Antibody variants against the UEV domain of human TSG101

The target was the UEV domain of human tumor susceptibility gene 101 protein: AVSESQLKKMVSKYKYRDLTVRETVNVITLYKDLKPVLDSYVFNDGSSRELMNLTGTIPVPYRGNTYNIPICLWLLDTYPYNPPICFVKPTSSMTIKTGKHVDANGKIYLPYLHEWKHPQSDLLGLIQVMIVVFGDEPPVFSRP

The starting binder was an antibody Fv: VH: QVQLQESGPGLVKPSETLSLTCTVSGFSISDYSLHWVRQAPGKGLEWLGVISGSGDSFYNTPFTSRLTISVDTSKNQFSLKLSSVTAADTAVYYCARLLHLDFAHWGQGTLVTVSS VL: EIVLTQSPDFQSVTPKEKVTITCRASQSVLNYLHWYQQKPDQSPKLLIKHAGTLHSGIPSRFSGSGSGTDFTLTINSLEAEDAATYYCQQDLAYPPTFGQGTKLEIK

Here is the predicted structure of the unmutated complex.
Amino acid sequence: AVSESQLKKMVSKYKYRDLTVRETVNVITLYKDLKPVLDSYVFNDGSSRELMNLTGTIPVPYRGNTYNIPICLWLLDTYPYNPPICFVKPTSSMTIKTGKHVDANGKIYLPYLHEWKHPQSDLLGLIQVMIVVFGDEPPVFSRP
Amino acid sequence: QVQLQESGPGLVKPSETLSLTCTVSGFSISDYSLHWVRQAPGKGLEWLGVISGSGDSFYNTPFTSRLTISVDTSKNQFSLKLSSVTAADTAVYYCARLLHLDFAHWGQGTLVTVSS
Amino acid sequence: EIVLTQSPDFQSVTPKEKVTITCRASQSVLNYLHWYQQKPDQSPKLLIKHAGTLHSGIPSRFSGSGSGTDFTLTINSLEAEDAATYYCQQDLAYPPTFGQGTKLEIK
Repeated sequence: AVSESQLKKMVSKYKYRDLTVRETVNVITLYKDLKPVLDSYVFNDGSSRELMNLTGTIPVPYRGNTYNIPICLWLLDTYPYNPPICFVKPTSSMTIKTGKHVDANGKIYLPYLHEWKHPQSDLLGLIQVMIVVFGDEPPVFSRP
Repeated sequence: QVQLQESGPGLVKPSETLSLTCTVSGFSISDYSLHWVRQAPGKGLEWLGVISGSGDSFYNTPFTSRLTISVDTSKNQFSLKLSSVTAADTAVYYCARLLHLDFAHWGQGTLVTVSS
Repeated sequence: EIVLTQSPDFQSVTPKEKVTITCRASQSVLNYLHWYQQKPDQSPKLLIKHAGTLHSGIPSRFSGSGSGTDFTLTINSLEAEDAATYYCQQDLAYPPTFGQGTKLEIK
């Protein structure tokens, strides 16, 4: 398990370190299959930054069953004043189902993300919205 | 004081392009997303689309081929263009700062009539 | 897309009485359901956000309740100025959608 002190090290270069750690602890406490990872994020202009992401699965009820949907939430170094960059990360046994909320690269689009405003918007609220939206239209399906 | 003001021609001929501008004061458009919503006379509200100050936009499905929403941050302005209009596009058009905070605000609206 | 169905479409009401308007969503919208008031020839005005939070400057006679699929707007003691059309709106998912409206008139 990742400790609070380990999280502080991961986000040592973040502008709002204490807020970011607090929200991350809340998320990993409730969603045990999400893990904080420090990794390099490559932006569209080719530049990169070392950022923390939360990667793993979230449990999504769909038609009476619960499916573990793989996601990755990248926290910008200005978090929580800017929304995370969110992806569906299919395993080799599944493929992305594109739609209004997920593009061919797996990027997630939601009103919650587009209208993001601290402190009313947070990671727990985002995951709750994802679960309901993906429970109506799952973002992945099994490969045959 | 927050103000949103729609402007543009009140009459547009069929098959032409409807073009509107939303001029914003009292806040920076880089901090908020703005929405376009319309209301045909005597009818309900129809959401058209949204754009952020960074230019990320999403359009309602029936309008994806005809609608362009754009932003000019240097002028604190948003624009709407709707091509190939018909009488069904006659409506009051609103720009709005919608949702999730104490920051909700609508413009006064502008009537656009599509008629030859 | 998420359909919002309001009830009733129209209601004629007596001042000082309690008025209840309902909104049913075709699927859960959590608490991402908002209420607007629109008077003739005016733009919509936000009343209630997130199902139950009163927007700044709105009189306390207005209240909202519900979560998931079933929502209620209540006016506890109707004033003459409350004659208007009321809309619910969801922004859980794209596209944001509005209910068909409920028109209130004063007897």

The site ran from target Lys100 through Tyr109, Pro111, His114 and Glu115 to the Lys117 loop, and included a helix bearing Val129, Val132 and Val133. The heavy chain mainly faced His114, Glu115 and Lys117, while the light chain covered the valines and the surface around Pro111. All structures and binding outcomes were computed, and none was measured.

Antibody residues are marked heavy-chain or light-chain, and unmarked residues are the target's. Numbering is sequential along each chain. Each mutant was made from, and compared with, the best design so far, called the parent.

The predicted effect of heavy-chain L98Y with light-chain Y94V was much weaker binding. Light-chain Tyr94, in CDR-L3, had rested against target His101, Tyr109, Leu110 and Pro111, whereas heavy-chain Leu98, in CDR-H3, only grazed Glu115. The mutant could not be placed reliably. Valine probably covered too little of the ring's footprint, though added bulk in CDR-H3 may also have hurt.

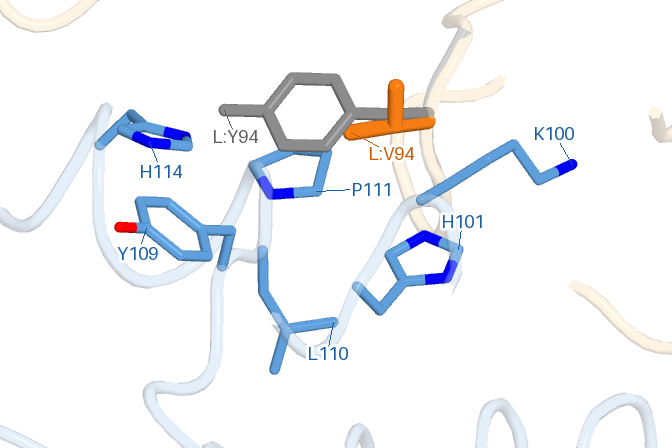
Light-chain Y94V near target His101, Tyr109 and Pro111, with the old side chain gray, the new one orange and target residues blue. In every panel, a dashed line is a polar contact in that particular model; the text counts only contacts that most of the models share.

For heavy-chain D56E and F58Y with light-chain G52T, predicted binding was up, and this mutant became the parent. In CDR-H2, heavy-chain Tyr58 stayed against target Tyr109 and gained a hydrogen bond to the Lys100 backbone, a plausible benefit of its hydroxyl. Heavy-chain Glu56 lost a backbone hydrogen bond to His114 and lay loosely by Lys107. Light-chain position 52 made no lasting contact either way. No change was tested alone.

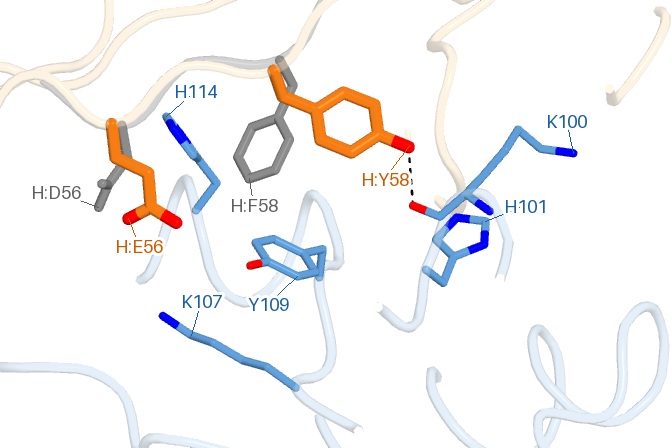
Heavy-chain F58Y and D56E beside target Lys100, Lys107, Tyr109 and His114.

In the model, heavy-chain H100W with light-chain Y94V rendered the binder far less sticky toward the target. Heavy-chain His100 had leaned on Lys117, and light-chain Tyr94 on the Pro111 patch, but the mutant had no dependable bound arrangement. A second loss involving Y94V pointed to the tyrosine, although a bulky CDR-H3 change again accompanied it.

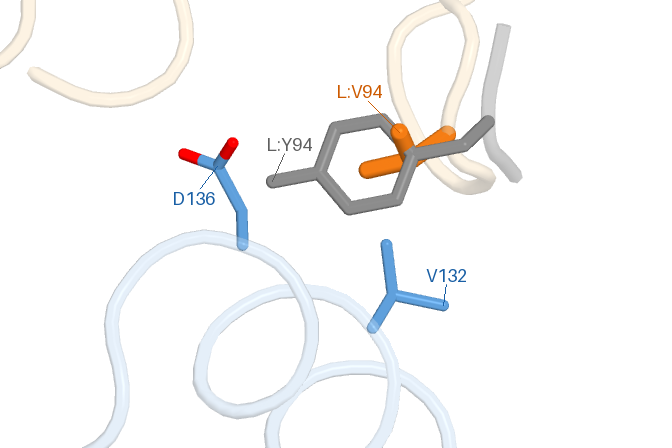
Light-chain Y94V with target Val132 and Asp136, the old binder laid onto the new pose.

Heavy-chain S33A and H100D with light-chain L92I were expected to weaken binding. In CDR-H1, heavy-chain Ala33 gave up serine's hydrogen bonds to target His114 and Glu115. Heavy-chain Asp100 scarcely reached Lys117, and light-chain Ile92 kept Val129 and Val132 but lost Val133. A new salt bridge from heavy-chain Asp102 to Lys117 apparently did not cover these scattered losses.

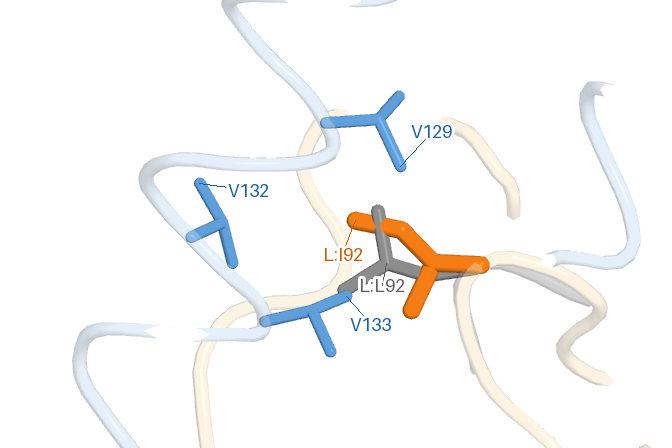
Light-chain L92I beside target Val129, Val132 and Val133.

The prediction for heavy-chain L99E with light-chain D91S was that binding was slightly up, and both were carried forward. Heavy-chain Glu99 left leucine's contacts with target Pro111 and Glu115 to sit loosely near Lys117, while heavy-chain Leu101 took over Pro111. Light-chain position 91 only brushed Pro111 before and after. Removing a charge beside proline and adding an acid near lysine may each have helped.

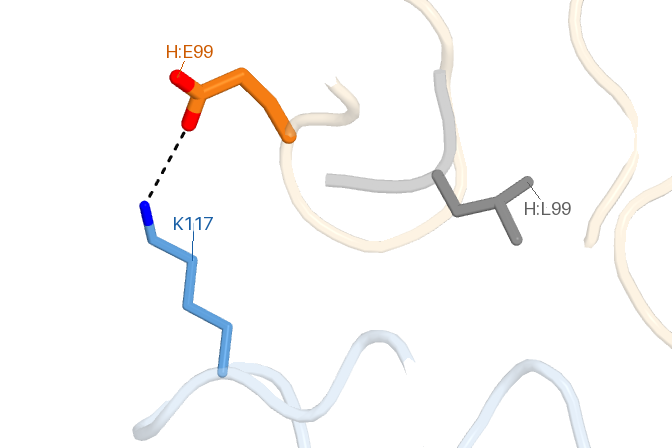
Heavy-chain L99E with target Lys117, the old binder laid onto the new pose.

As modelled, heavy-chain S33A with light-chain L92V left the binder about as sticky as the parent. Heavy-chain Ala33 lost the hydrogen bond to target His114, but light-chain Tyr94 formed one, perhaps compensating. The shorter light-chain Val92 reached only Val129, where leucine had also met Val132 and Val133.

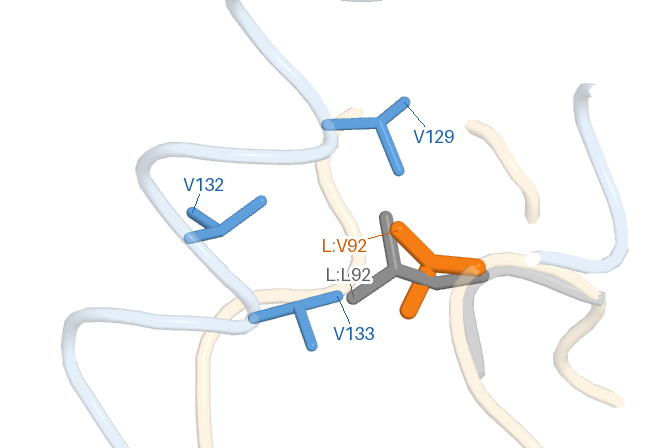
Light-chain L92V beside target Val129, Val132 and Val133.

The expected effect of heavy-chain S33H with light-chain Y32L was weaker binding. Heavy-chain His33 hydrogen-bonded to the backbone of target His114 and pressed against that residue and Glu115. In CDR-L1, however, light-chain Leu32 hardly met Val129, where tyrosine had spanned Tyr112 and Val129. The missing aromatic surface seemed the likelier cost.

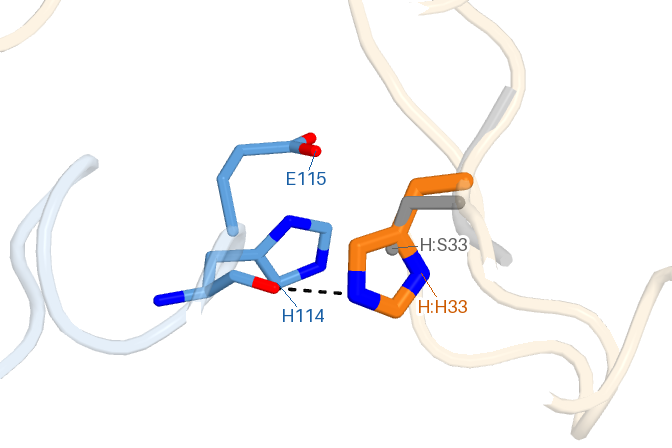
Heavy-chain S33H beside target His114 and Glu115.

With light-chain Q27F and Y94D, computed binding was down. Light-chain Phe27 traded a hydrogen bond to target Asp136 for broader contact along Val132, Gly135 and Asp136. Light-chain Asp94 kept the backbone hydrogen bond to His101 and added a bond to His114, but no longer covered Tyr109 or Leu110. Heavy-chain hydrogen bonds to His114 and Lys100 also vanished. A small acid appeared a poor substitute for the ring.

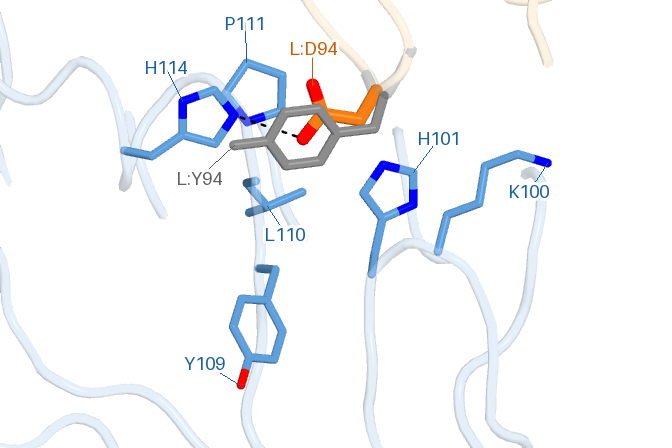
Light-chain Y94D among target His101, Tyr109, Leu110, Pro111 and His114.

Heavy-chain L98G and H100G made the binder no more or less sticky in the prediction. Heavy-chain Leu98 had lain against target Glu115, and heavy-chain His100 against Gln120 and Ser121, while the glycines made only glancing contact. Heavy-chain Ser33 switched its hydrogen bond from His114 to Glu115. The contacts did not explain why removing both side chains cost so little.

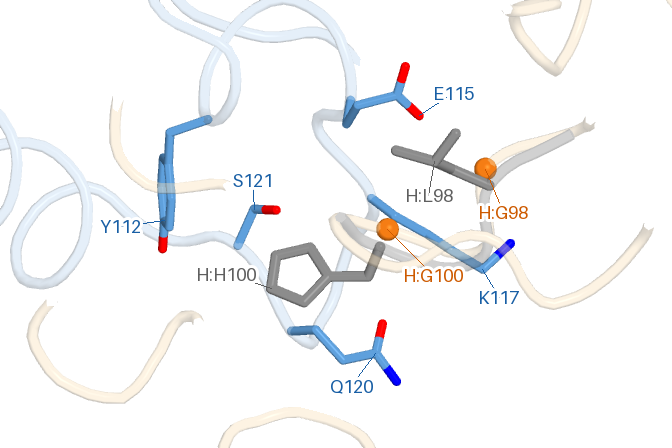
Heavy-chain H100G and L98G near target Glu115, Lys117, Gln120 and Ser121.

Heavy-chain S33A with L98G was predicted to make binding slightly stronger, and this mutant became the parent. Heavy-chain Ala33 settled against target Glu115 as heavy-chain position 98 largely withdrew from it. Light-chain Tyr94 took over the serine's hydrogen bond to His114. Each change had appeared in a neutral pair, so the small side chains may have fitted best together.

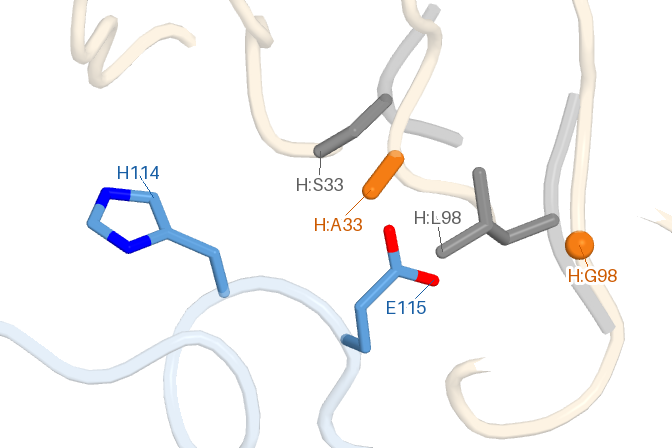
Heavy-chain S33A and L98G beside target His114 and Glu115.

The computed call for heavy-chain E56T with light-chain L92F was that binding was sharply down. In the parent, heavy-chain Glu56 formed a salt bridge with target Lys107, and light-chain Leu92 fitted against Val129 and Val133. The mutant yielded no trustworthy complex. Loss of the charge, crowding of the valines by a rigid ring, or both could have been responsible.

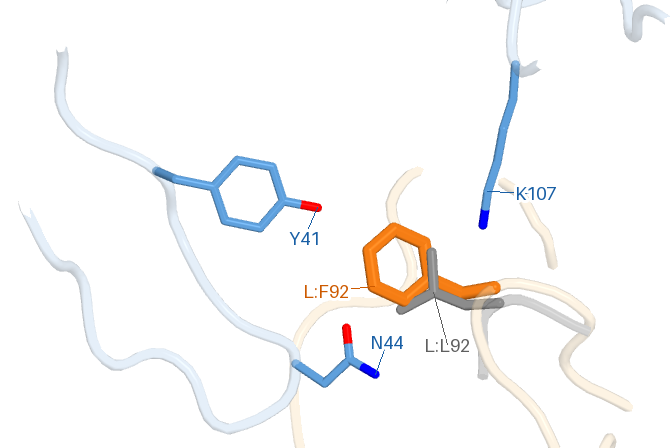
Light-chain L92F with target Tyr41, Asn44 and Lys107, the old binder laid onto the new pose.

In the model, heavy-chain S52D, E99D and H100N left stickiness about the same. Heavy-chain Asp52 drew closer to target His114, and heavy-chain Asp99 turned a faint Lys117 contact into a salt bridge. Heavy-chain Asn100 lost Tyr112, kept the hydrogen bond to Ser121 and added one to the Glu115 backbone. These polar gains may only have repaid the cost of shedding water.

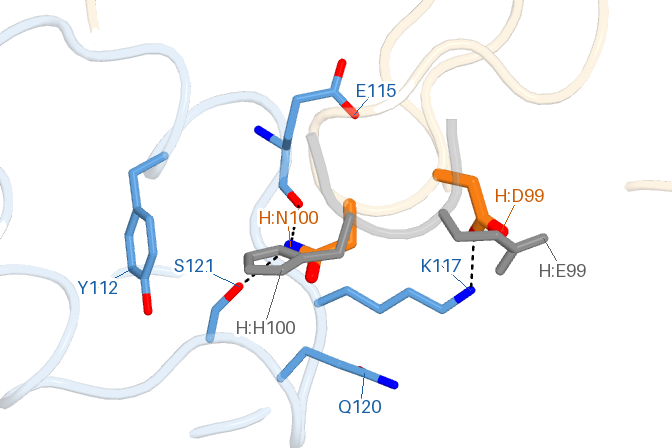
Heavy-chain H100N and E99D near target Glu115, Lys117, Gln120 and Ser121.

The computed result of heavy-chain Y32E with light-chain L92M was neither stronger nor weaker binding. Heavy-chain Glu32 formed a salt bridge with target Lys117, which tyrosine had only skimmed, but that lysine also came near the positive heavy-chain Arg97. Light-chain Met92 met Val132 in place of Val129 and Val133. Gains and losses plausibly cancelled.

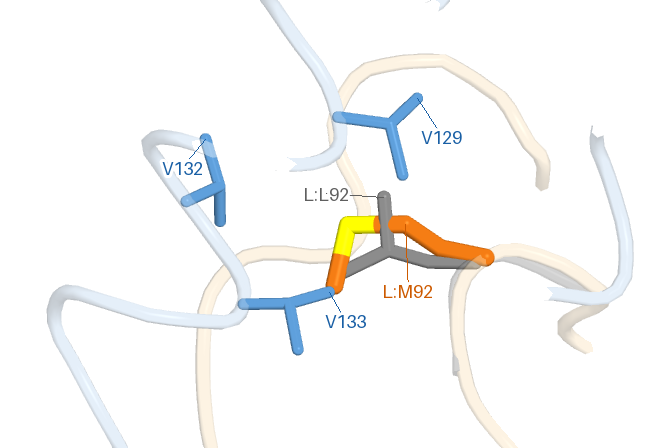
Light-chain L92M beside target Val129, Val132 and Val133.

For heavy-chain S52N, S57T and D102A, predicted binding was flat. Heavy-chain Asn52 gained a hydrogen bond to the backbone of target His114, and heavy-chain Thr57 came just within reach of that residue. Heavy-chain position 102 stayed out of steady contact. Meanwhile heavy-chain His100 lost its bond to Ser121, possibly offsetting the gain.

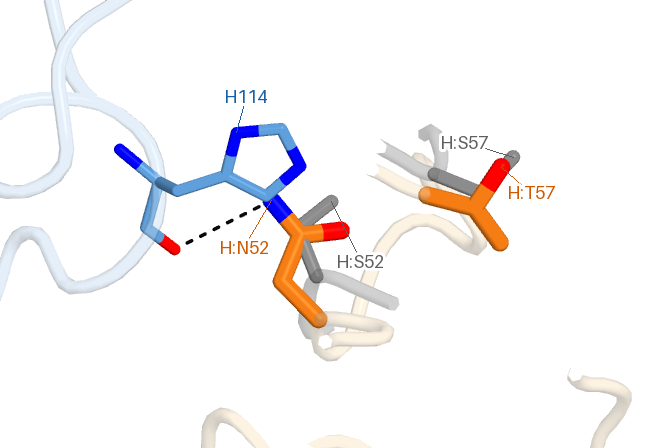
Heavy-chain S52N and S57T beside target His114.

Heavy-chain S52D with H100N rendered the modelled binder no more or less sticky. Heavy-chain Asp52 again lay against target His114, and heavy-chain Asn100 again exchanged Tyr112 contact for a hydrogen bond to the Glu115 backbone. Light-chain packing against Gln128 and His114 fell away. The outcome matched the mutant that also carried heavy-chain E99D, suggesting that its salt bridge added little.

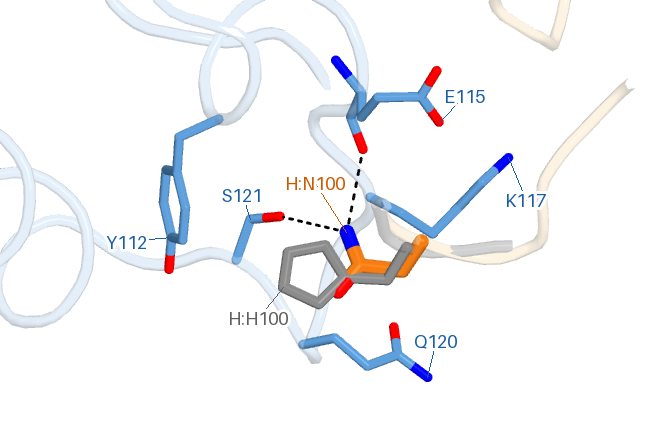
Heavy-chain H100N among target Tyr112, Glu115, Lys117, Gln120 and Ser121.

Heavy-chain S52D with light-chain L92I was expected neither to strengthen nor to weaken binding. Heavy-chain Asp52 made fuller contact with target His114 than serine had, while light-chain Ile92 held Val129 and exchanged Val133 for Val132. The valine patch seemed to accept either aliphatic shape.

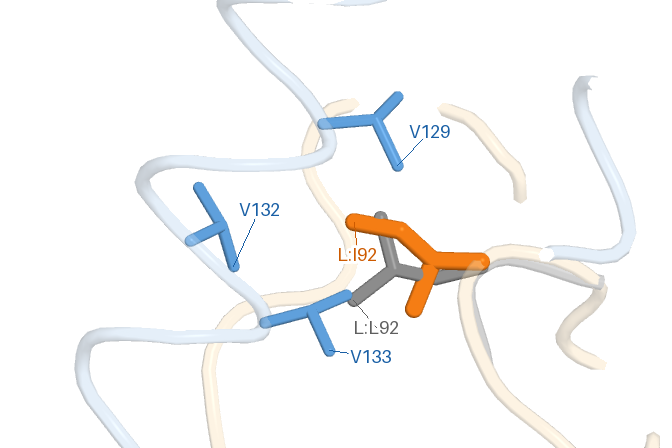
Light-chain L92I with target Val129, Val132 and Val133.

The prediction for heavy-chain Y58F with light-chain S91M was that binding stayed level. Heavy-chain Phe58 lost the hydrogen bond to target Lys100 but kept Tyr109 and reached His114. Light-chain Met91 sat against Pro111, which serine had hardly touched. Either that nonpolar contact repaid the loss, or the hydroxyl mattered little on its own.

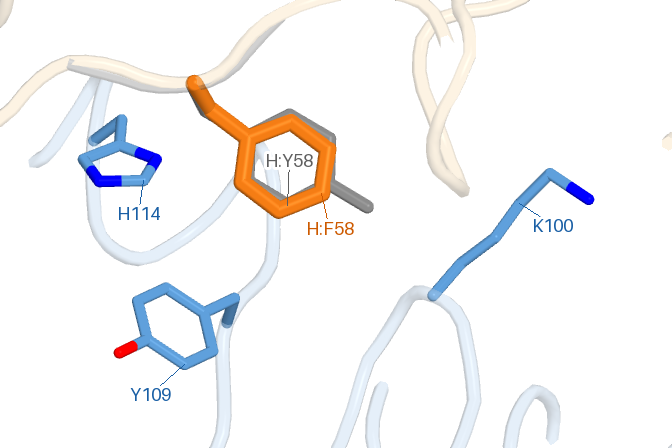
Heavy-chain Y58F beside target Lys100, Tyr109 and His114.

As computed, heavy-chain S52N with H100N left the binder about equally sticky. Heavy-chain Asn52 added a hydrogen bond to the backbone of target His114, while heavy-chain Asn100 kept Gln120 but lost Tyr112 and Ser121. The links from heavy-chain His35 to Glu115 and heavy-chain Glu56 to Lys107 also disappeared, so the contacts gave no clear reason for the even result.

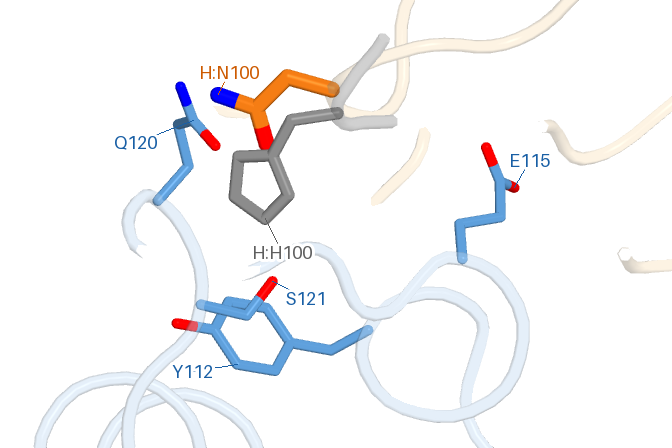
Heavy-chain H100N near target Tyr112, Glu115, Gln120 and Ser121.

The predicted effect of heavy-chain E56D, G98L and H100G was much weaker binding. Heavy-chain Asp56 kept the salt bridge to target Lys107, and heavy-chain Leu98, like glycine, only grazed Glu115. Heavy-chain Gly100 lost Tyr112, Gln120 and Ser121, heavy-chain Leu101 came off Pro111, Tyr112 and Glu115, and heavy-chain Glu99 approached the like-charged Glu115. Since H100G had been tolerated alongside L98G, the combination probably displaced CDR-H3.

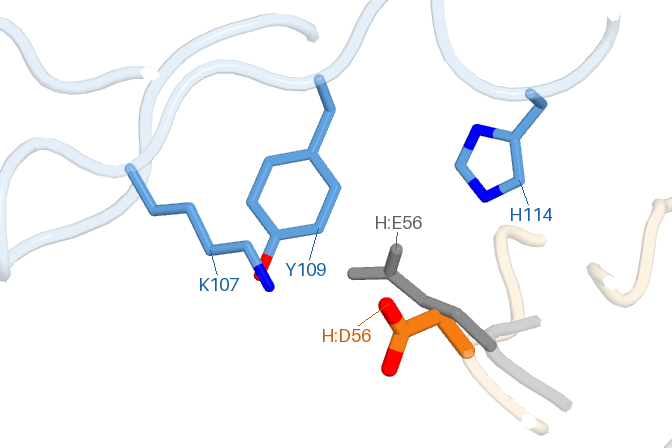
Heavy-chain E56D beside target Lys107, Tyr109 and His114.

The best design overall carried heavy-chain S33A, D56E, F58Y, L98G and L99E with light-chain G52T and D91S. Its interface was modelled with confidence, and it was predicted to bind far better than the start.

Its sequence was: VH: QVQLQESGPGLVKPSETLSLTCTVSGFSISDYALHWVRQAPGKGLEWLGVISGSGESYYNTPFTSRLTISVDTSKNQFSLKLSSVTAADTAVYYCARGEHLDFAHWGQGTLVTVSS VL: EIVLTQSPDFQSVTPKEKVTITCRASQSVLNYLHWYQQKPDQSPKLLIKHATTLHSGIPSRFSGSGSGTDFTLTINSLEAEDAATYYCQQSLAYPPTFGQGTKLEIK

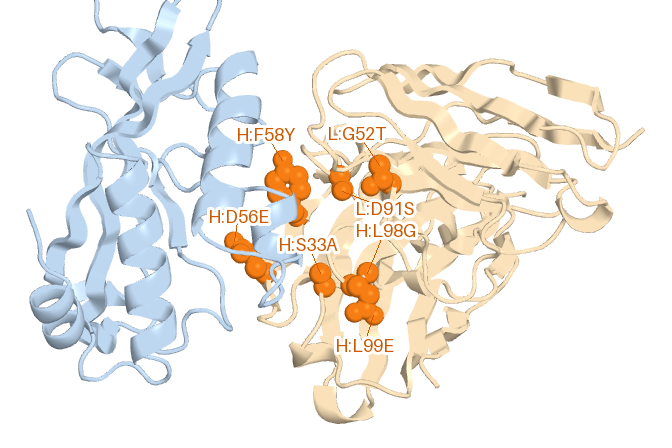
The whole final complex, with the target pale blue, the binder pale orange and side chains that differ from the start as orange spheres.

On the light chain, the predictions favored aromatic and aliphatic cover. Light-chain Tyr94 spanned target His101, Tyr109, Leu110, Pro111 and His114, and light-chain Tyr32 bridged Tyr112 and Val129. Every mutant replacing either fared worse, though always with another change present. Light-chain Leu30 and Leu92 covered the valine helix, and isoleucine, valine and methionine each appeared at the latter position in neutral mutants.

On the heavy chain, they favored glutamate at position 56 facing target Lys107, an aromatic ring at 58 against Tyr109 and, slightly, small residues at 33 and 98 together beside Glu115. Heavy-chain His35 hydrogen-bonded to Glu115, and heavy-chain Leu101 covered Pro111 and Tyr112. Histidine or asparagine suited heavy-chain position 100, near Gln120 and Ser121.

Extra polar contacts to target His114 or Lys117 brought no clear predicted gain over the best design. The predictions argued against removing light-chain Tyr32 or Tyr94, and against combining heavy-chain Asp56, Leu98 and Gly100. They also warned against large aromatics at heavy-chain 98 and 100 or light-chain 92, although none of those was tested alone.